The target is a bacterial anaerobic ribonucleoside-triphosphate reductase-activating protein.

Target sequence: MRYGEIKKCDIANGEGVRVSLFVSGCTHHCKGCFNEATWDFDYGKEFTQETEEEILKALEPEYVNGLSVLGGEPFEPQNQRVLVPFLKKVKERYPGKTIWCYTGYLFDRELCKKSRARCEVTDEMLALLDVLVDGRFVEEKKNIMLLFRGSSNQRLIDVKKSLEQGSVAEWNPTIKRGID

Starting minibinder: MSKKEAEEELEKRKKLEKLIDEVIKEFFSEPSYGYSGYGNLGSMYANMYQLLKARGNLDLYREFVKKVRKKLQ

Here is the predicted structure of the unmutated complex.
């Protein structure tokens, strides 16, 4: 697996201050994608054990609330196979910190049922997530004031609750838009 | 407030000011999956407001907004 960037103090891609991993590789090819370079699975840097250690160290500060995985498509099968062992390490070392993931796939239609995104580790990857932001970016539904989403068709999914109840459970932000 | 408590609060505030600067730097760096610096403005403002409120430092929120607005021109 390759990745384009690691942000160690990201305040835009999940609730709280996050370490954000921007993976490479995407087969969606969405119109209006801001970073078409990430479609290429060979784009960026090699994700190694040294990269994992860098991220684990960046997660240490008390002000960091967790890890966000996004970029290209984290749920491409070849990306899932590399991410799952790493996300286990994150949960083991920081059980009180959250894992968020952004995907262009639909949770209930494509990740929970047979699709090109499903592979032998997909159920395990889902079980490691706290919040999934699902759905493709749709330029005509773009709204820069949406919390944690680029377009209004995307959903904030409480993954654990959804898996427990067997249906989509919406995750509700604990923060409000800063109007107060 | 004791002298020791006042010194601890000042140190916490300095760390928070450094965090604010680092957050702004990373928000305006590439890539932004929140779509070109404006896609997640709501998320950035809401997250910073809550972070500062939880630490009793809402006075820094105005300074944060001013710094962000300078970056946006």
């Amino acid at each position: 697996m390759r990745y384009g960037e690691i942000k160690k103090c990201d305040i835009a891609n999940g609730e709280g201050v996050r370490v954000s991993l921007f993976v490479s590789g995407c087969t969606h090819h969405c119109k209006g994608c801001f970073n078409e370079a990430t479609w290429d699975f060979d784009y960026g840097k090699e994700f190694t054990q040294e990269t994992e250690e860098e991220i684990l160290k960046a997660l240490e500060p008390e002000y960091v609330n967790g890890l966000s995985v996004l970029g290209g498509e984290p749920f491409e099968p070849q990306n899932q196979r590399v991410l799952v062992p790493f996300l286990k390490k994150v949960k083991e070392r920081y059980p009180g910190k959250t894992i968020w993931c952004y995907t262009g796939y639909l949770f209930d239609r494509e990740l929970c049922k047979k699709s090109r995104a499903r592979c032998e580790v997909t159920d395990e990857m889902l079980a490691l997530l706290d919040v999934l932001v699902d759905g493709r970016f749709v330029e005509e539904k773009k709204n820069i004031m949406l919390l944690f989403r680029g377009s209004s068709n995307q959903r904030l999914i409480d993954v654990k609750k959804s898996l427990e109840q067997g249906s989509v459970a919406e995750w509700n932000p604990t923060i409000k838009r800063g109007i107060d | 407030m004791s002298k020791k408590e006042a010194e601890e609060e000042l140190e916490k505030r300095k760390k928070l000011e450094k965090l604010i600067d680092e957050v702004i730097k990373e928000f305006f760096s590439e890539p932004s999956y929140g779509y070109s610096g404006y896609g997640n403005l709501g998320s950035m403002y809401a997250n910073m407001y809550q972070l500062l409120k939880a630490r009793g430092n809402l006075d820094l929120y105005r300074e944060f907004v001013k710094k962000v607005r300078k970056k946006l021109q």

All structures and changes in binding described here are computed predictions, and none has been checked by experiment.

Problem: What happens when the binder takes alanine in place of Leu19 and aspartate in place of Glu26 in helix 1, with methionine in place of Leu41 in helix 2?

Solution: Predicted binding is weaker. Ala19 still meets target Tyr63, and Asp26 keeps the hydrogen bonds to target Lys7, Lys8 and Cys9, while Met41 loses a faint touch on target Ile144. Alanine may cover the tyrosine less well, but no mutation is isolated. The start remains the working design.

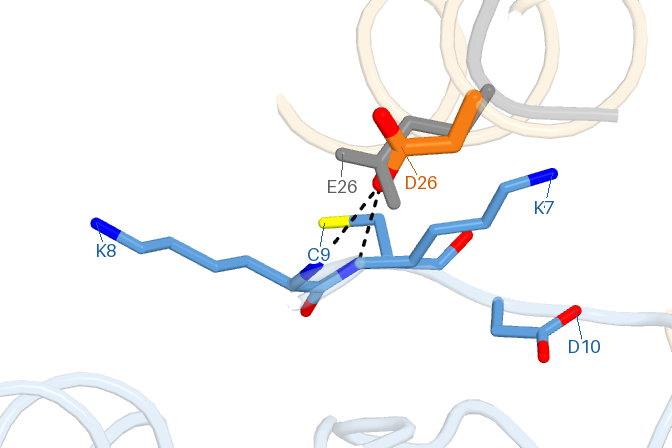
Aspartate in place of Glu26 near target Lys7 to Asp10, with the old side chain gray, the new one orange and target residues blue. The close-ups each come from a single predicted structure, whose polar contacts are dashed; some don't hold up in repeat predictions, and the text doesn't count them.

Problem: Next come leucine in place of loop residue Tyr33 and, in helix 2, methionine in place of Asn47 and phenylalanine in place of Tyr49. What follows?

Solution: Predicted affinity decreases sharply, and the binder can no longer be placed reliably. Both tyrosines have little or no contact beforehand, whereas Asn47 hydrogen-bonds to the target backbone at Ile11, Gly14 and Gly16. Methionine cannot reproduce an amide's bonds, making it the likeliest culprit.

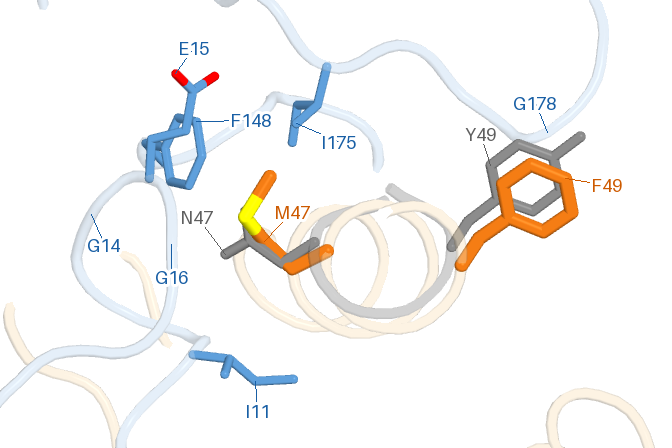
Methionine in place of Asn47 and phenylalanine in place of Tyr49, with target Ile11, Gly14, Gly16 and Phe148.

Problem: Does glycine in place of Ser36, in the loop, matter?

Solution: The mutation is predicted to be tolerated, without gain. Serine has no lasting contact, and glycine only grazes target Phe34, Phe137, Arg149 and Gly150.

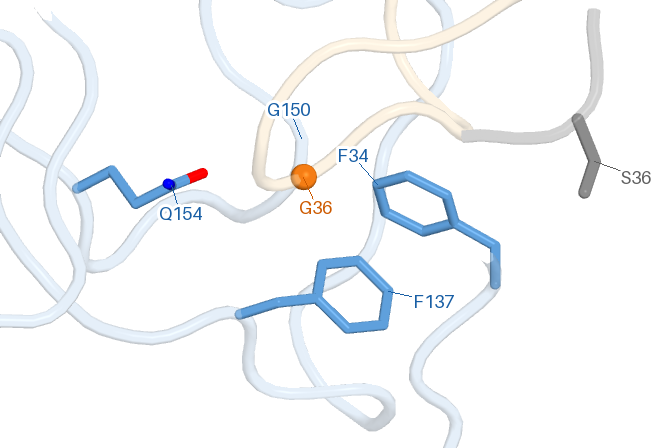
Glycine in place of Ser36, old binder overlaid on the new pose, near target Phe34 and Phe137.

Problem: How does aspartate in place of Glu26 fare alongside valine in place of Pro31 in the loop and histidine in place of Arg55 in helix 2?

Solution: This design is far less likely to bind, by the model. The salt bridge from Arg55 to target Glu62 disappears, as does the bond from Pro31's backbone to target Lys7, and position 26 loses its bond to target Lys8. Histidine's shorter, mostly uncharged side chain and the loss of proline's rigidity could both contribute.

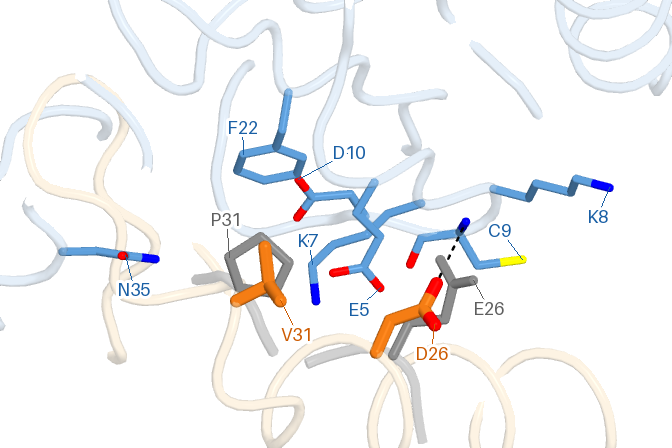
Aspartate in place of Glu26 and valine in place of Pro31, near target Glu5, Lys7, Cys9 and Phe22.

Problem: What about serine in place of Tyr33 alone?

Solution: Predicted affinity is about the same. Tyrosine skims target Phe22 and Phe34, while the serine residue hydrogen-bonds to target Lys7, Asp10 and Asn13. Binder Glu22 leaves target Cys9, which may offset some of the gain.

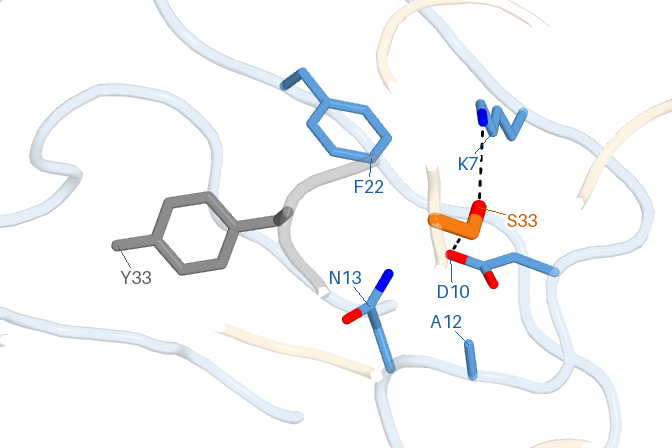
Serine in place of Tyr33, old binder overlaid on the new pose, near target Lys7, Asp10 and Asn13.

Problem: And arginine in place of its loop neighbor, Ser32?

Solution: Predicted binding hardly changes, so the start is still the working design. Serine only brushes target Lys7 and arginine finds no steady partner, suggesting that this side chain contributes little.

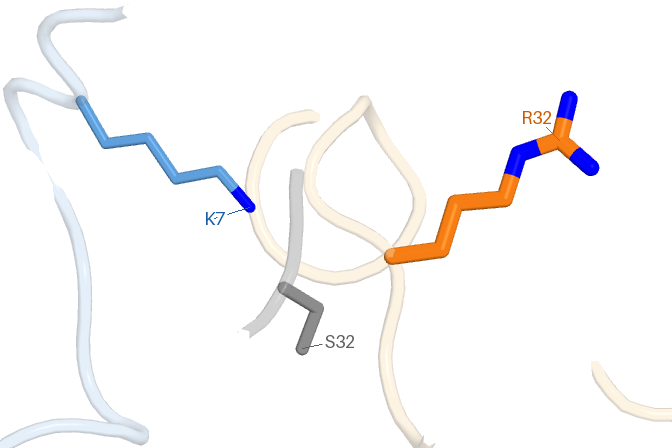
Arginine in place of Ser32, near target Lys7.

Problem: Suppose aspartate in place of Glu26 comes with lysine in place of the binder's Glu7 in helix 1 and alanine in place of Met44 in helix 2. What then?

Solution: Predicted affinity increases, and this becomes the working design. Binder position 7 stays out of contact, Asp26 preserves glutamate's bonds, and Ala44 scarcely reaches target Ile11, against which methionine rests. These contacts do not explain the gain, and the credit belongs to the set.

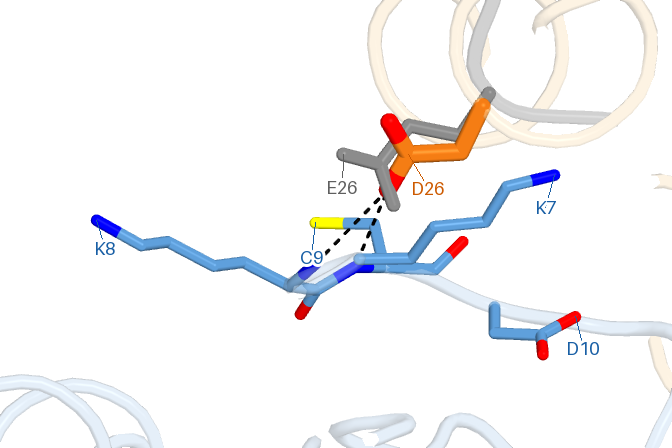
Aspartate in place of Glu26, beside target Lys7, Lys8, Cys9 and Asp10.

Problem: What does valine in place of the new Ala44 do?

Solution: It is predicted to be damaging, so alanine stays. Valine makes fuller contact than alanine, lying against target Ile11 and Ala12. Its branched side chain may suit the helix or the available space less well.

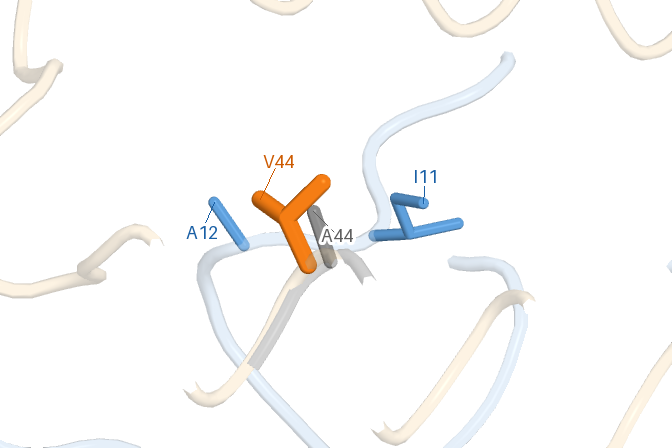
Valine in place of Ala44, beside target Ile11 and Ala12.

Problem: Consider asparagine in place of Phe27 in helix 1, with glutamine in place of Tyr33 and phenylalanine in place of Asn40 in the loop. Which way does this trial go?

Solution: Predicted binding is weaker, and the binder shifts. Position 27 trades packing against target Ala12 for bonds to the target backbone at Cys9 and Ile11. Gln33 gives up tyrosine's contact with target Phe34, and Phe40 reaches target Ala12 but forfeits asparagine's bond to the backbone of target Leu146. Any of these losses could matter.

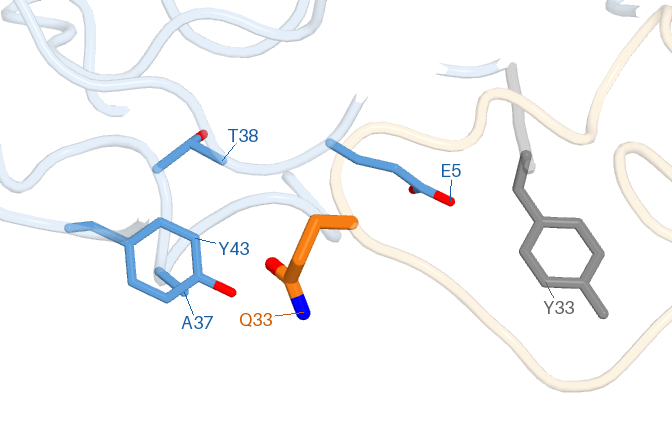
Glutamine in place of Tyr33, old binder overlaid on the new pose, near target Glu5, Thr38 and Tyr43.

Problem: How does helix 2 respond to proline in place of Gly42?

Solution: The design is about as likely to bind, by the model. Glycine lightly touches target Leu147, and proline adds only a graze of target Ile144. Lying near the start of the helix probably makes proline acceptable.

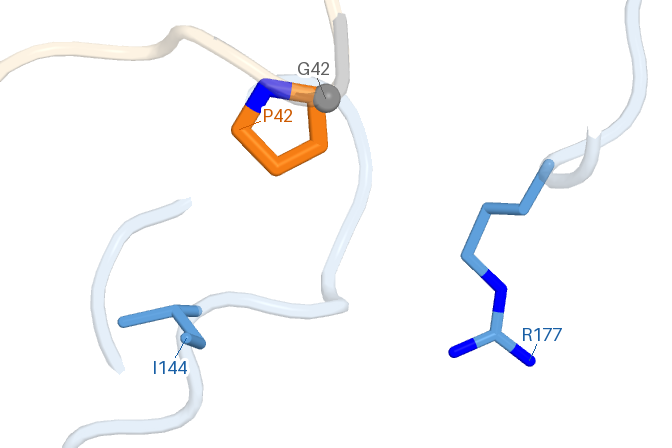
Proline in place of Gly42, with target Ile144 and Arg177.

Problem: Would lysine in place of Tyr45, in the same helix, change anything?

Solution: Predicted affinity holds level, although the binder repositions. Either residue makes only marginal contact with target Asp180, so the opposite charges apparently form no stable salt bridge.

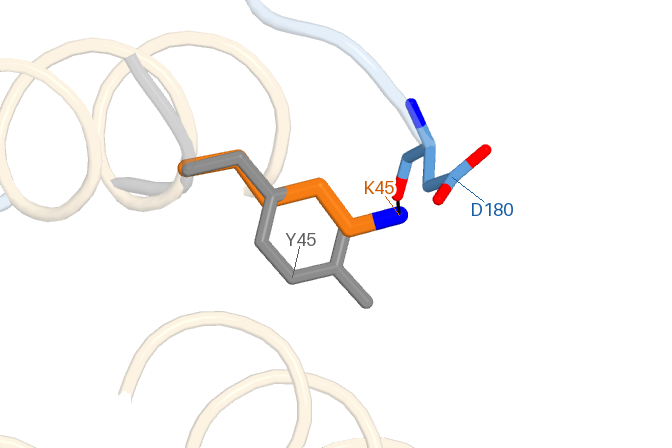
Lysine in place of Tyr45, near target Asp180.

Problem: What comes of alanine in place of Glu22 in helix 1, plus phenylalanine in place of Tyr33 and glycine in place of Ser36?

Solution: Together they are predicted to be tolerated, but no better. Ala22 keeps the contact with target Cys9, Phe33 keeps that with target Phe34, and position 36 remains peripheral. The deleted polar groups seem dispensable.

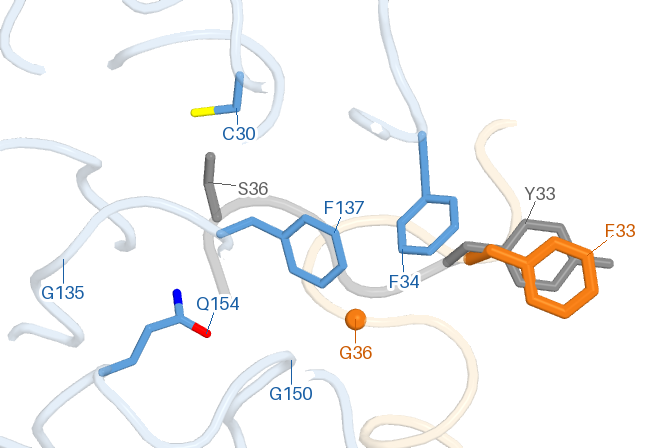
Phenylalanine in place of Tyr33 and glycine in place of Ser36, near target Phe34, Phe137 and Gly150.

Problem: Take phenylalanine in place of Pro31 and arginine in place of Tyr38 in the loop, with glutamine in place of Leu51 in helix 2. What is the effect?

Solution: Predicted affinity decreases. Position 31 keeps target Glu5 but loses target Phe22 and its backbone bond to target Lys7, while position 38 exchanges glancing contacts. A new bond from Gln51 to target Asn65 evidently cannot compensate. Losing proline is again a suspect, though never tested alone.

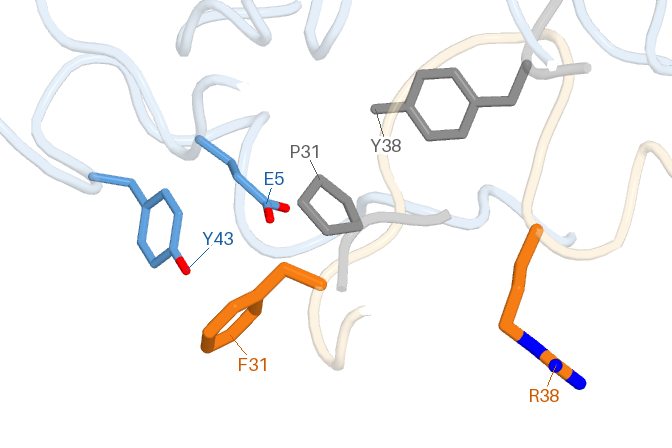
Arginine in place of Tyr38 and phenylalanine in place of Pro31, old binder overlaid on the new pose, with target Glu5 and Tyr43.

Problem: What of valine in place of Leu51 by itself?

Solution: Predicted binding is essentially unchanged, and leucine stays. Both hydrophobic side chains only just reach target Val17, so little appears to be at stake.

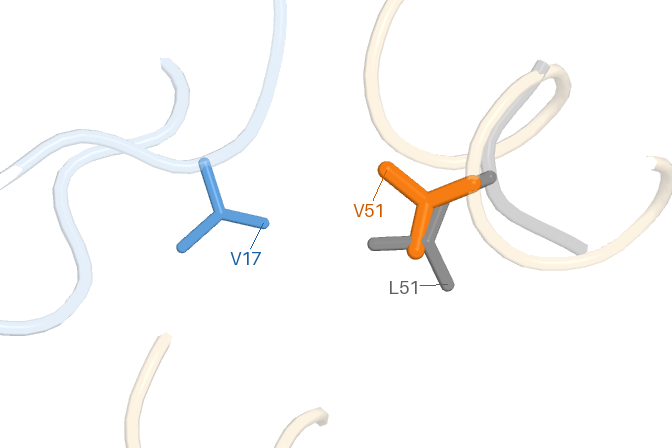
Valine in place of Leu51, near target Val17.

Problem: How does aspartate in place of Tyr33 fare?

Solution: The mutation is predicted to be advantageous and joins the working design. Tyrosine rests against target Phe34, whereas aspartate merely brushes target Ala12, Asn13 and Phe34. However, the backbone of binder Gly34 now bonds to target Asn13, and binder Tyr35 bonds to the backbone of target Ala12. Aspartate may favor a loop shape that presents these neighbors well. Smallness alone may not suffice, since serine brings no gain in the starting design.

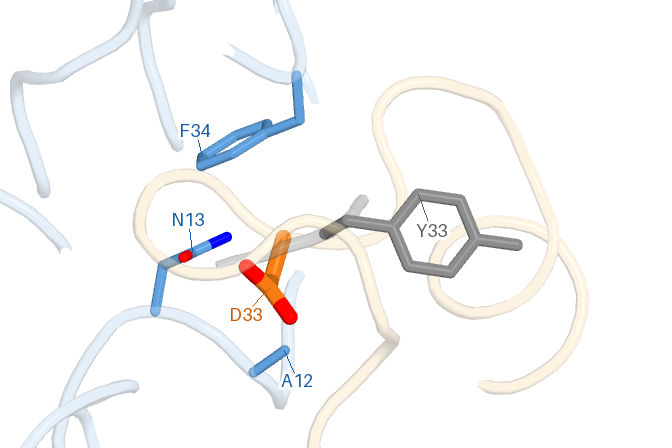
Aspartate in place of Tyr33, near target Ala12, Asn13 and Phe34.

The best design carries Lys7, Asp26, Asp33 and Ala44, and its predicted binding is far stronger than that of the start.

Final sequence: MSKKEAKEELEKRKKLEKLIDEVIKDFFSEPSDGYSGYGNLGSAYANMYQLLKARGNLDLYREFVKKVRKKLQ

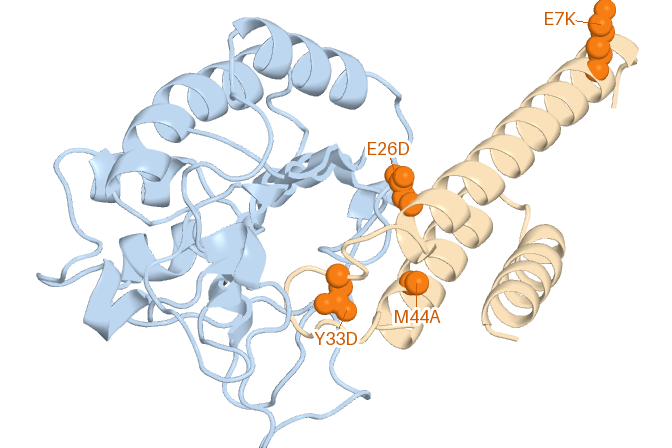
The final complex, with the target pale blue, the binder pale orange and side chains that differ from the start as orange spheres.

The predictions favor a binder that hydrogen-bonds to this target's loop backbones. Binder Asp26 serves target Lys8 and Cys9, the amide of Asn47 serves target Ile11, Gly14 and Gly16, and the small polar Asn40 and Ser43 engage the target stretch from Leu146 to Arg149. Around them, the binder's hydrophobic Leu19, Val23 and Phe27 and aromatic Tyr35 supply packing, Pro31 presents its backbone to target Lys7, and Arg55 pairs with target Glu62.

The predictions also favor aspartate at binder position 33 and alanine over valine at 44. They argue against adding contact for its own sake and, on the evidence of combined mutations only, against replacing Asn47, Pro31 or Arg55.